The starting design was a 94-residue minibinder that lay against the bacterial thiol-disulfide oxidoreductase YkuV, using its third and fourth helices and the loop at its tail.

Target sequence: MPMRVGTSFPGLEGATQWIGVETAPQLSIGQPILIHFWAVSCHICHETMSEVIRYRDMYVPQGLQLISVHMPRYEADTELQKVFEDIQTYGMTQTIAVDNMHKVAELYQNEFVPAYFLFDREGNLKFRAAGDKGLQNVGKKLEELFA

Starting binder sequence: ESERALMLRIFRIAKERYPDFSVSEETFRRFLEPKPMRFYLSVRLKRVREELLAANGEVSEAAFLALAAERIRRAAENRAASIENGEVSPRDDD

The predicted pose of the binder on its target:
Amino acid sequence: MPMRVGTSFPGLEGATQWIGVETAPQLSIGQPILIHFWAVSCHICHETMSEVIRYRDMYVPQGLQLISVHMPRYEADTELQKVFEDIQTYGMTQTIAVDNMHKVAELYQNEFVPAYFLFDREGNLKFRAAGDKGLQNVGKKLEELFA
Amino acid sequence: ESERALMLRIFRIAKERYPDFSVSEETFRRFLEPKPMRFYLSVRLKRVREELLAANGEVSEAAFLALAAERIRRAAENRAASIENGEVSPRDDD
Repeated sequence: MPMRVGTSFPGLEGATQWIGVETAPQLSIGQPILIHFWAVSCHICHETMSEVIRYRDMYVPQGLQLISVHMPRYEADTELQKVFEDIQTYGMTQTIAVDNMHKVAELYQNEFVPAYFLFDREGNLKFRAAGDKGLQNVGKKLEELFA
Repeated sequence: ESERALMLRIFRIAKERYPDFSVSEETFRRFLEPKPMRFYLSVRLKRVREELLAANGEVSEAAFLALAAERIRRAAENRAASIENGEVSPRDDD
């Protein structure tokens, strides 16, 4: 069943590898958390990436904690070099979790990319979205949290 | 036995074990058509085998089928709910 609004932040345990940090980051309760799932083979993920980057640039300086999680769709997506190529192509300077065994995705009960999980300052799920239209609604919720 | 046939057999076991499991076999067969869902389920079956090996030192067929049925049920329910909510894009076809 999809994660319900109000669910506590389940963490990021089980990632295959971290990029941008040496170990799993310690996220702070008191600031919002955005978990962004993508895959290198995902056309919609790429089409929406510039808007994810714009939200990063706008809200991370205000305290948003952004983690992008690579959730492979195919065996070929598990090649780490492909993840590095996306990071470089789109300027993904945020913290990256590589989730080749879908352990992080399962904590979120997530079956699709792109997907977005926005947690409020109390660490509870405020909003969940997926697909090509979901990111606009995430933007509206971010405006509310940082208003 | 092909992996698709194994997944269907596990799905049928899940239907027998979990009376409130609402995903139909026809719907599940459609879930197996896109390569991403087959890969997602393949990863889950691999994890079931690894968990049982770690816990028991072996992977018995009965234990595998029981745990795999629970995992496939959960994955199918999550995908069905995501589709119902309009979260699946039919155009993501790289």

On the binder's third helix, Lys35, Pro36 and Phe39 met the target loop running from Pro72 to Glu75. Binder Phe39, Tyr40 and Val43 gathered around target His102, while binder Arg44 and Arg47 formed salt bridges with target Glu111 and Glu106, respectively. On the fourth helix, Asn78 and Ala81 reached the target's amino terminus. In the tail, Glu87 paired with target Arg128, Val88 rested against target Phe112, and Asp92 paired with target Arg73.

All structures and outcomes described here were computed, not measured in a laboratory. Each variant was made from, and compared with, the best design so far, called the baseline.

## Variant 1: positions 43 and 88

Changing valine 43 to serine and valine 88 to methionine in the binder produced predicted binding about equal to the baseline's. Ser43 gave up contact with target Met101 but hydrogen-bonded to target His102, and Met88 stayed against target Phe112. New polar contacts may have offset the lost nonpolar one. Neither change was kept.

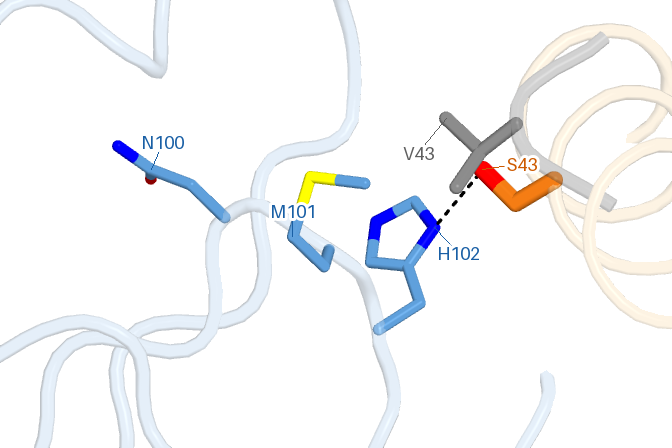
Binder valine 43 to serine beside target Asn100, Met101 and His102, with the old side chain gray, the new one orange and target residues blue. Only one of the repeated predictions is pictured each time, with dashes for its possible hydrogen bonds; the text follows the consensus of the predictions, so the two can differ.

## Variant 2: positions 79 and 92

With binder arginine 79 changed to lysine and aspartate 92 to isoleucine, the modelled interaction was essentially unaffected. Position 92 lost its salt bridge and backbone hydrogen bond to target Arg73, and both new side chains settled against target Phe112. The tail's salt bridge therefore seemed replaceable. The baseline stood.

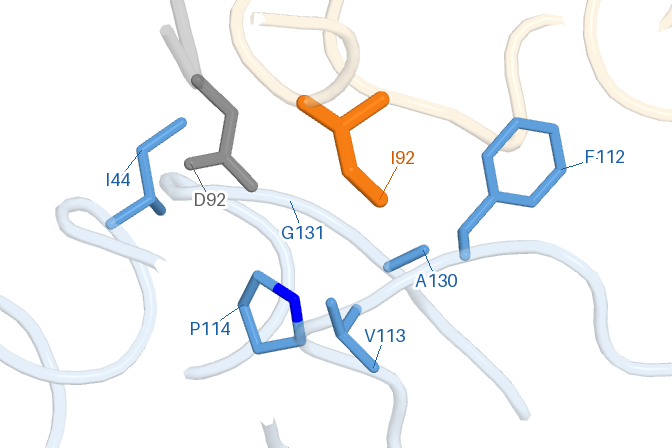
Binder aspartate 92 to isoleucine near target Phe112, Val113 and Pro114, with the old binder laid onto the new pose.

## Variant 3: positions 39 and 78

The binder was modified by changing phenylalanine 39 to asparagine and asparagine 78 to isoleucine, and its predicted affinity fell. The phenyl ring had spanned target Pro72 through Glu75 and His102, whereas Asn39 only touched target Tyr74 and hydrogen-bonded to the backbone of target Arg73. Ile78 remained against target Met1, but its hydrocarbon side chain could not keep the hydrogen bond there. Either loss could have mattered, and the variant was dropped.

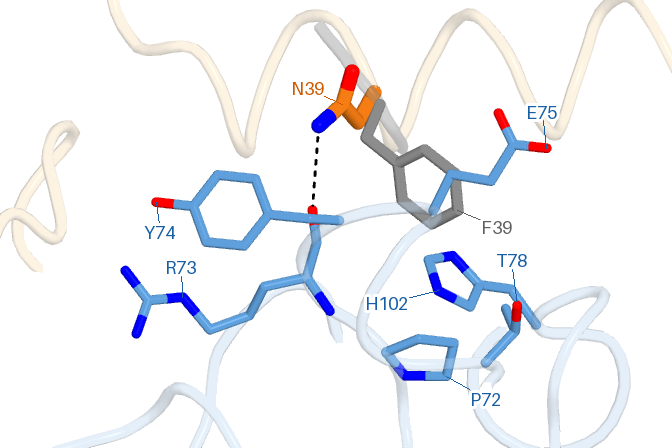
Binder phenylalanine 39 to asparagine, with target Pro72 through Glu75 and His102.

## Variant 4: positions 43 and 79

Changing valine 43 to alanine and arginine 79 to leucine in the binder gave looser predicted binding. The short alanine lost target Met101 and only grazed target His102. Leu79 lay against target Glu111 and Phe112, which the arginine had merely brushed, but offered the glutamate no countercharge. Thinner packing or the missing charge may have been responsible, and neither change was retained.

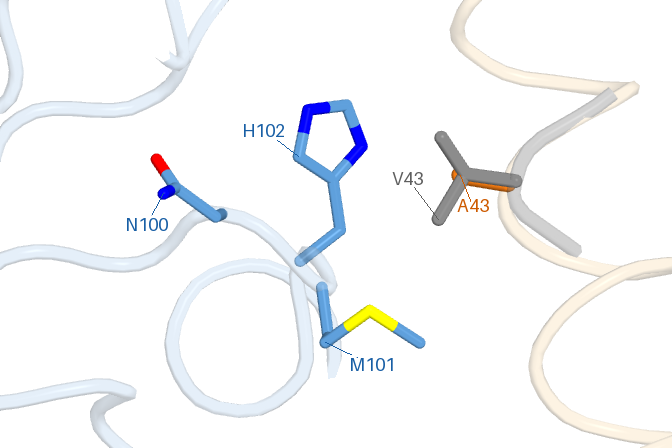
Binder valine 43 to alanine, with target Asn100, Met101 and His102.

## Variant 5: positions 39 and 78

With binder phenylalanine 39 changed to tryptophan and asparagine 78 to tyrosine, the interaction was predicted to be strongly disfavoured. Although larger, Trp39 lost touch with target Pro72 and His102, suggesting that ring shape mattered here. Tyr78 reached more of the target but lacked the hydrogen bond to its Met1 backbone. Binder Glu51 also came close to target Glu106, a potentially repulsive pairing. The baseline remained.

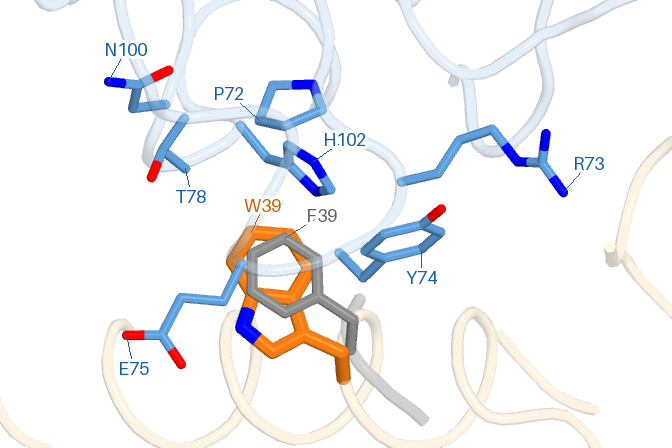
Binder phenylalanine 39 to tryptophan, with target Pro72 through Glu75 and His102.

## Variant 6: positions 46 and 72

The binder was altered from lysine 46 to glutamate and isoleucine 72 to valine, and its computed affinity held steady. Position 46 touched target Met101 with either charge, as might be expected beside an uncharged partner, and position 72 had no lasting contact in either form. The changes were set aside.

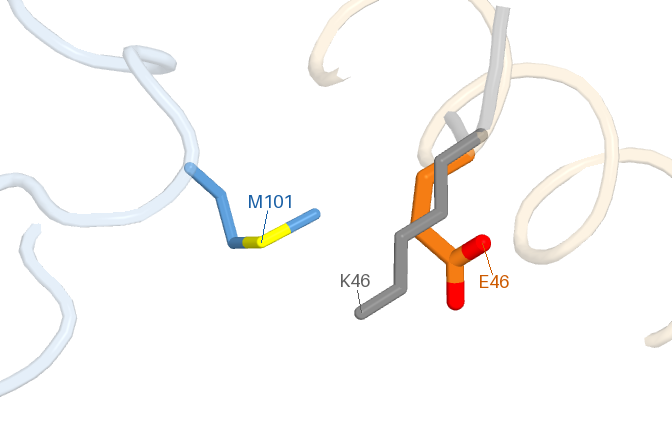
Binder lysine 46 to glutamate, with target Met101.

## Variant 7: positions 37 and 85

Changing methionine 37 to phenylalanine and asparagine 85 to glutamate in the binder produced much tighter predicted binding. Asn85 had scarcely reached target Arg128, but the longer, negatively charged Glu85 formed a salt bridge with it and leaned on target Pro2. Phe37 brushed target Glu111, where the methionine had made no steady contact. Elsewhere, binder Arg47 gained a hydrogen bond to the target's Met101 backbone, and binder Asn78 bonded to the target's Gln109 backbone and to its Glu111.

The new charge pair was a plausible contributor, though its effect could not be separated from that of Phe37. Both changes entered the new baseline.

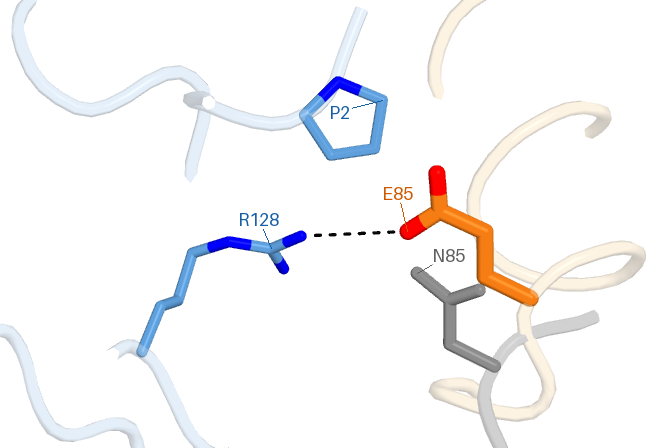
Binder asparagine 85 to glutamate, with target Pro2 and Arg128.

## Variant 8: positions 44 and 79

With binder arginine 44 changed to leucine and arginine 79 to phenylalanine, the modelled interaction was disfavoured. In the new baseline, Arg44 had hydrogen-bonded to target His102 and Arg79 had formed a salt bridge with target Glu111. Leu44 made no steady contact, and Phe79 kept only a backbone hydrogen bond to that glutamate. The bridge from binder Glu85 to target Arg128 also disappeared. These polar losses probably outweighed the contacts gained elsewhere, and the variant was discarded.

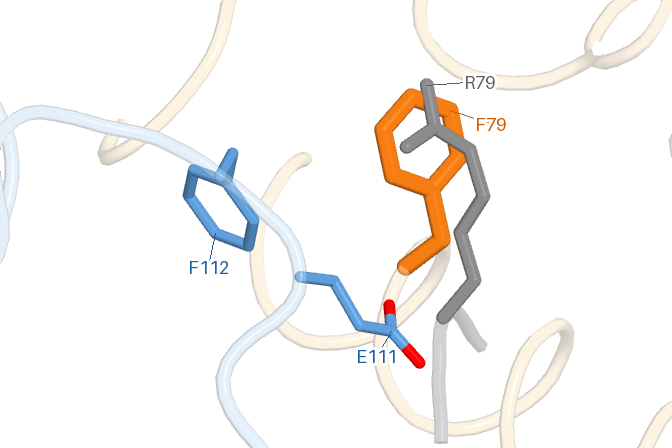
Binder arginine 79 to phenylalanine, with target Glu111 and Phe112.

## Variant 9: positions 39 and 40

The binder was modified by changing phenylalanine 39 to aspartate and tyrosine 40 to isoleucine, and its predicted affinity fell sharply. The rings had covered target Met71 through Glu75, His102 and Glu111. Their replacements reached only target Arg73 and Tyr74, and the binder shifted, parting its Lys35 and Pro36 from that tyrosine. The aromatic pair appeared to help seat the third helix, and it stayed in the baseline.

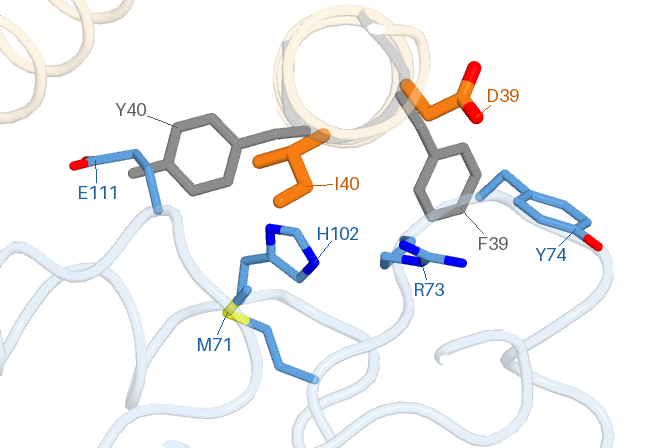
Binder phenylalanine 39 to aspartate and tyrosine 40 to isoleucine near target Met71, Arg73, Tyr74, His102 and Glu111, with the old binder laid onto the new pose.

## Variant 10: positions 39 and 78

Changing phenylalanine 39 to lysine and asparagine 78 to arginine in the binder gave far looser predicted binding. The binder could not be placed reliably on the target, so no new contacts were available to explain the result. Long, charged side chains were presumably poor substitutes for the ring's packing, the amide's hydrogen bonds, or both. Neither was kept.

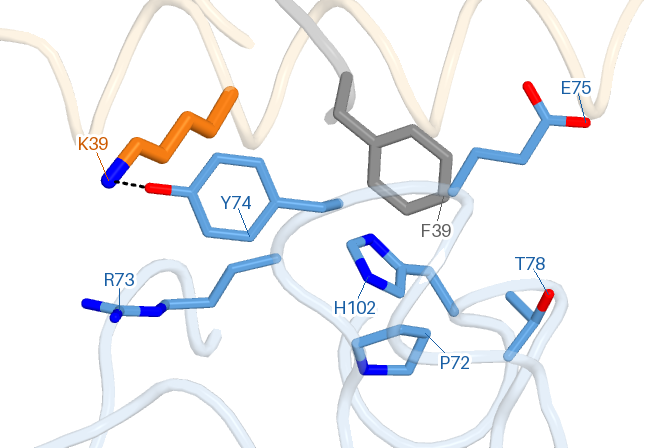
Binder phenylalanine 39 to lysine, with target Pro72 through Glu75 and His102.

## Variant 11: positions 36 and 47

With binder proline 36 changed to tyrosine and arginine 47 to tyrosine, the computed interaction was heavily disfavoured. Tyr36 preserved the proline's contacts and added a hydrogen bond to target Arg73. Tyr47 touched only target Lys103, forfeiting the salt bridge to target Glu106 and hydrogen bonds to the backbone of target Met101 and His102. Loss of this arginine network seemed the likelier cause, although removing the rigid proline could also have contributed. The baseline stood.

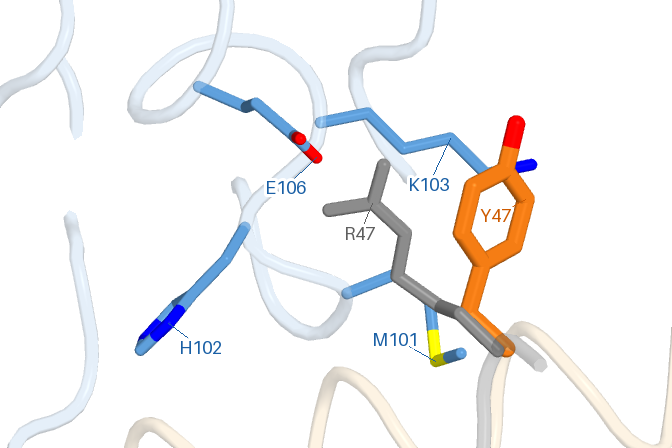
Binder arginine 47 to tyrosine, with target Met101, His102, Lys103 and Glu106.

## Variant 12: positions 50 and 87

The binder was altered from glutamate 50 to leucine and glutamate 87 to leucine, and its predicted affinity rose. Position 50 only skimmed target Met101, before and after. Leu87 nestled against target Pro2 and Arg128, while that arginine lost its salt bridges to binder positions 85 and 87. A proline ring and an arginine's hydrocarbon stem both offer nonpolar surface, so packing may have served better than charge pairing, though the two changes were not tested apart. Both leucines were carried forward.

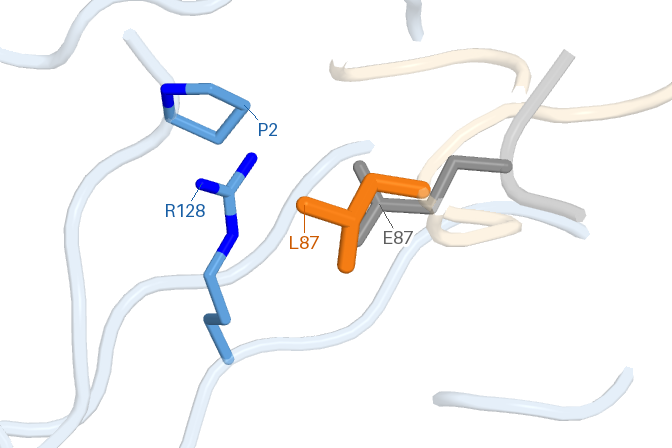
Binder glutamate 87 to leucine, with target Pro2 and Arg128.

## Variant 13: positions 43 and 62

Changing valine 43 to leucine and alanine 62 to glutamate in the binder produced roughly equivalent predicted binding. Leu43 touched target Met101 and His102 as valine had, and position 62 stayed out of contact. Losses nearby, including that between binder Phe39 and target His102, may have been balanced by new packing at target Glu111 and Phe112. The variant was not adopted.

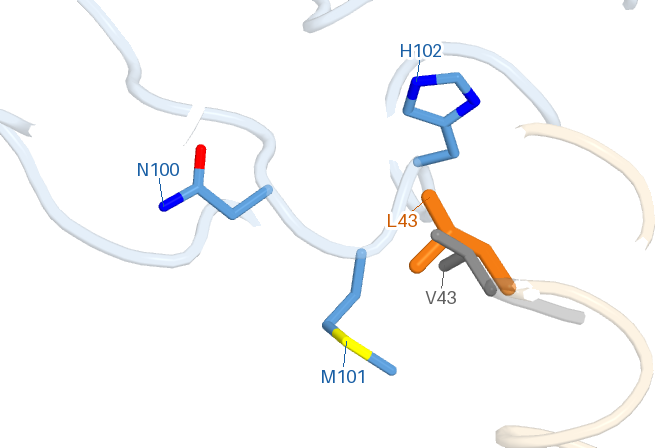
Binder valine 43 to leucine, with target Asn100, Met101 and His102.

## Variant 14: positions 43 and 50

With binder valine 43 changed to isoleucine and leucine 50 to tryptophan, the modelled interaction was disfavoured. Ile43 retained target Met101 and His102, while Trp50 lost the leucine's faint contact with that methionine. Such small differences did not explain the decline. The baseline remained.

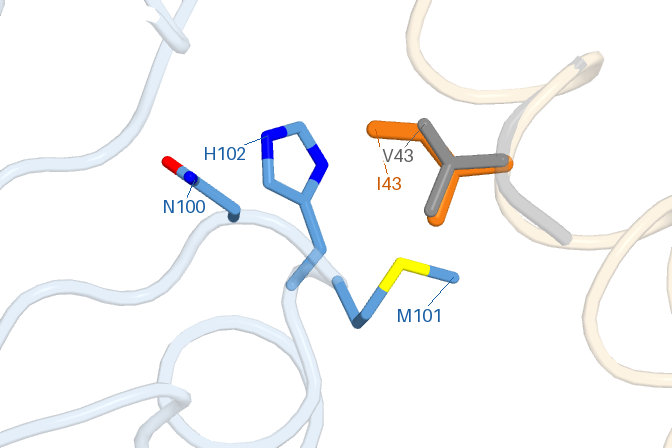
Binder valine 43 to isoleucine, with target Asn100, Met101 and His102.

## Variant 15: positions 22 and 88

The binder was modified by changing serine 22 to arginine and valine 88 to tyrosine, and its expected affinity stayed level. Neither side chain at position 22 engaged the target. Tyr88 took the valine's place against target Phe112, which binder Ser82 now touched too, with no apparent benefit. Neither change was kept.

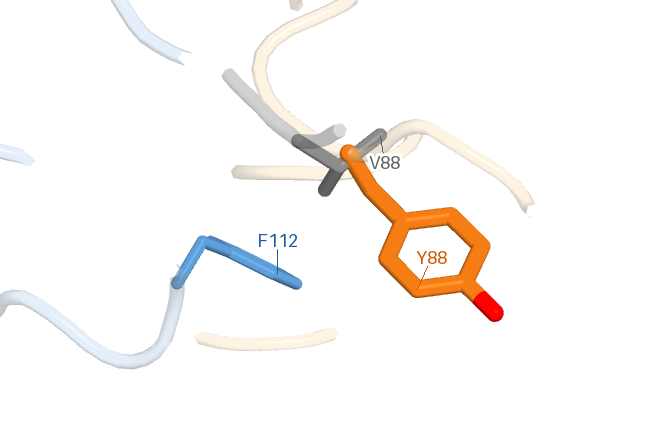
Binder valine 88 to tyrosine, with target Phe112.

## Variant 16: positions 44 and 76

Changing arginine 44 to leucine and alanine 76 to valine in the binder left predicted binding about the same. Arg44 by now only grazed target Glu106 and Glu111. Leu44 made no lasting contact, nor did either residue at position 76. This tolerance pointed to position 79 as the likelier source of the decline in variant 8, although the baselines differed. The changes were set aside.

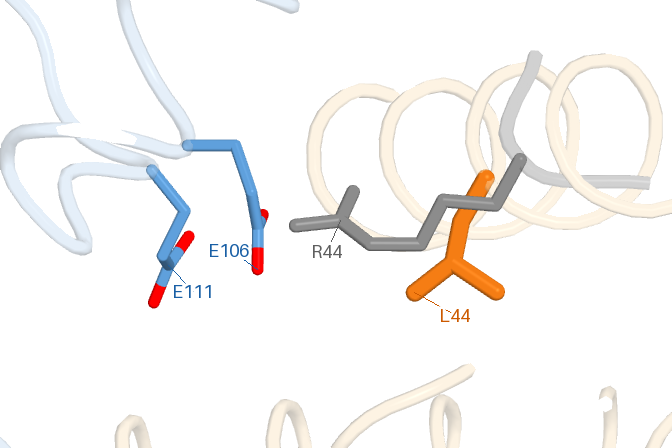
Binder arginine 44 to leucine, with target Glu106 and Glu111.

## Variant 17: positions 73 and 88

With binder arginine 73 changed to lysine and valine 88 to tyrosine, the computed interaction was largely unaffected. Binder position 73 stayed clear of the target, and Tyr88 again rested on target Phe112, suggesting that valine already supplied enough surface there. The baseline stood.

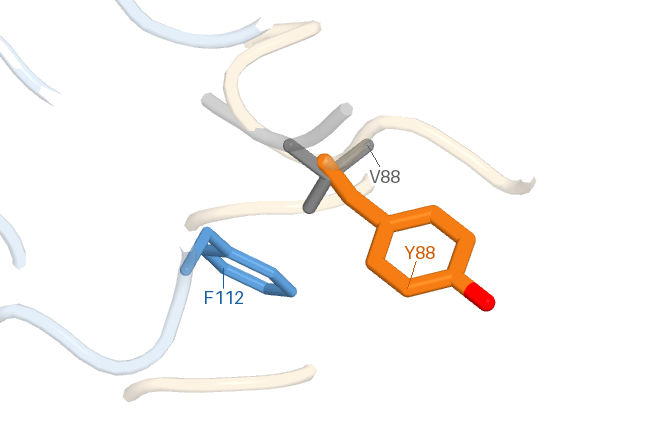
Binder valine 88 to tyrosine, beside target Phe112.

## Variant 18: positions 36 and 43

The binder was altered from proline 36 to histidine and valine 43 to tyrosine, and its predicted affinity dropped steeply. The binding position shifted, carrying residue 36 from target Arg73 and Tyr74 over to target Glu111 and Phe112. Tyr43 left target Met101 and spread across a patch that included target Pro72 and Arg73, both of which binder Phe39 lost. The bulky tyrosine may have displaced that ring, though the proline's removal could also have unseated the helix. The variant was dropped.

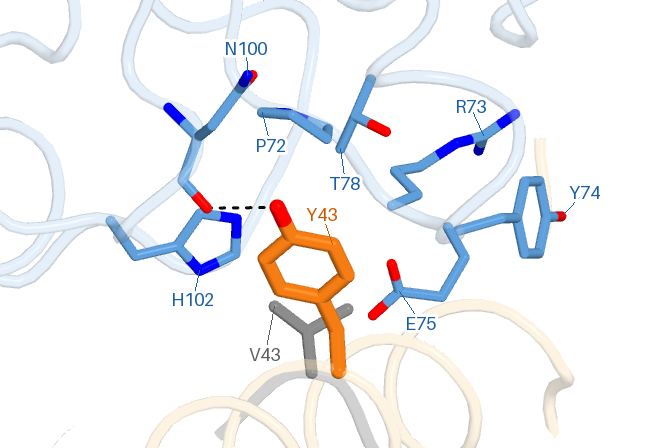
Binder valine 43 to tyrosine near target Pro72 through Glu75, Asn100 and His102, with the old binder laid onto the new pose.

## The final design and the target's preferences

The best design was variant 12, predicted to bind far better than the start and with a confidently modelled interface. It combined methionine 37 to phenylalanine, glutamate 50 to leucine, asparagine 85 to glutamate and glutamate 87 to leucine.

Final binder sequence: ESERALMLRIFRIAKERYPDFSVSEETFRRFLEPKPFRFYLSVRLKRVRLELLAANGEVSEAAFLALAAERIRRAAENRAASIEEGLVSPRDDD

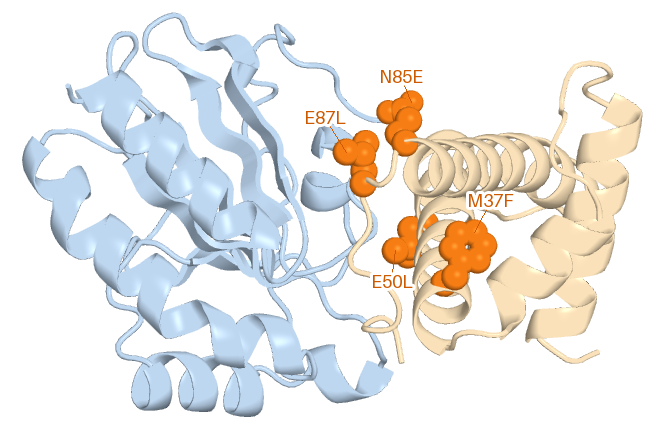
The final complex, with the target pale blue, the binder pale orange and the side chains that differ from the start as orange spheres.

The predictions favoured an aromatic core on the binder's third helix: Phe39 across the target loop from Pro72 to Glu75, and Tyr40 against target Met71, His102 and Glu111. Beside these they favoured Pro36, a modest side chain such as valine at 43, and arginine at 47 to link target Glu106 with the nearby backbone. On the fourth helix, they favoured a hydrogen-bonding asparagine at 78 and a positive charge at 79, near target Glu111.

Both gains included a change facing target Pro2 and Arg128. There the preferred binder had leucine at 87 and glutamate at 85, the latter finally paired with target Arg4. Because changes always came in pairs, the shares owed to binder Phe37 and Leu50 remained unknown, and each positional preference was an inference. Binder positions 46, 88 and 92 tolerated the replacements tried.

The predictions weighed against designs that put polar, charged or larger residues at 39, replaced Pro36, Tyr40, Arg47 or Asn78, made 79 hydrophobic, or placed a large ring at 43 or 50. They favoured preserving the central aromatic and hydrogen-bonded contacts while refining the edge near the target's amino terminus.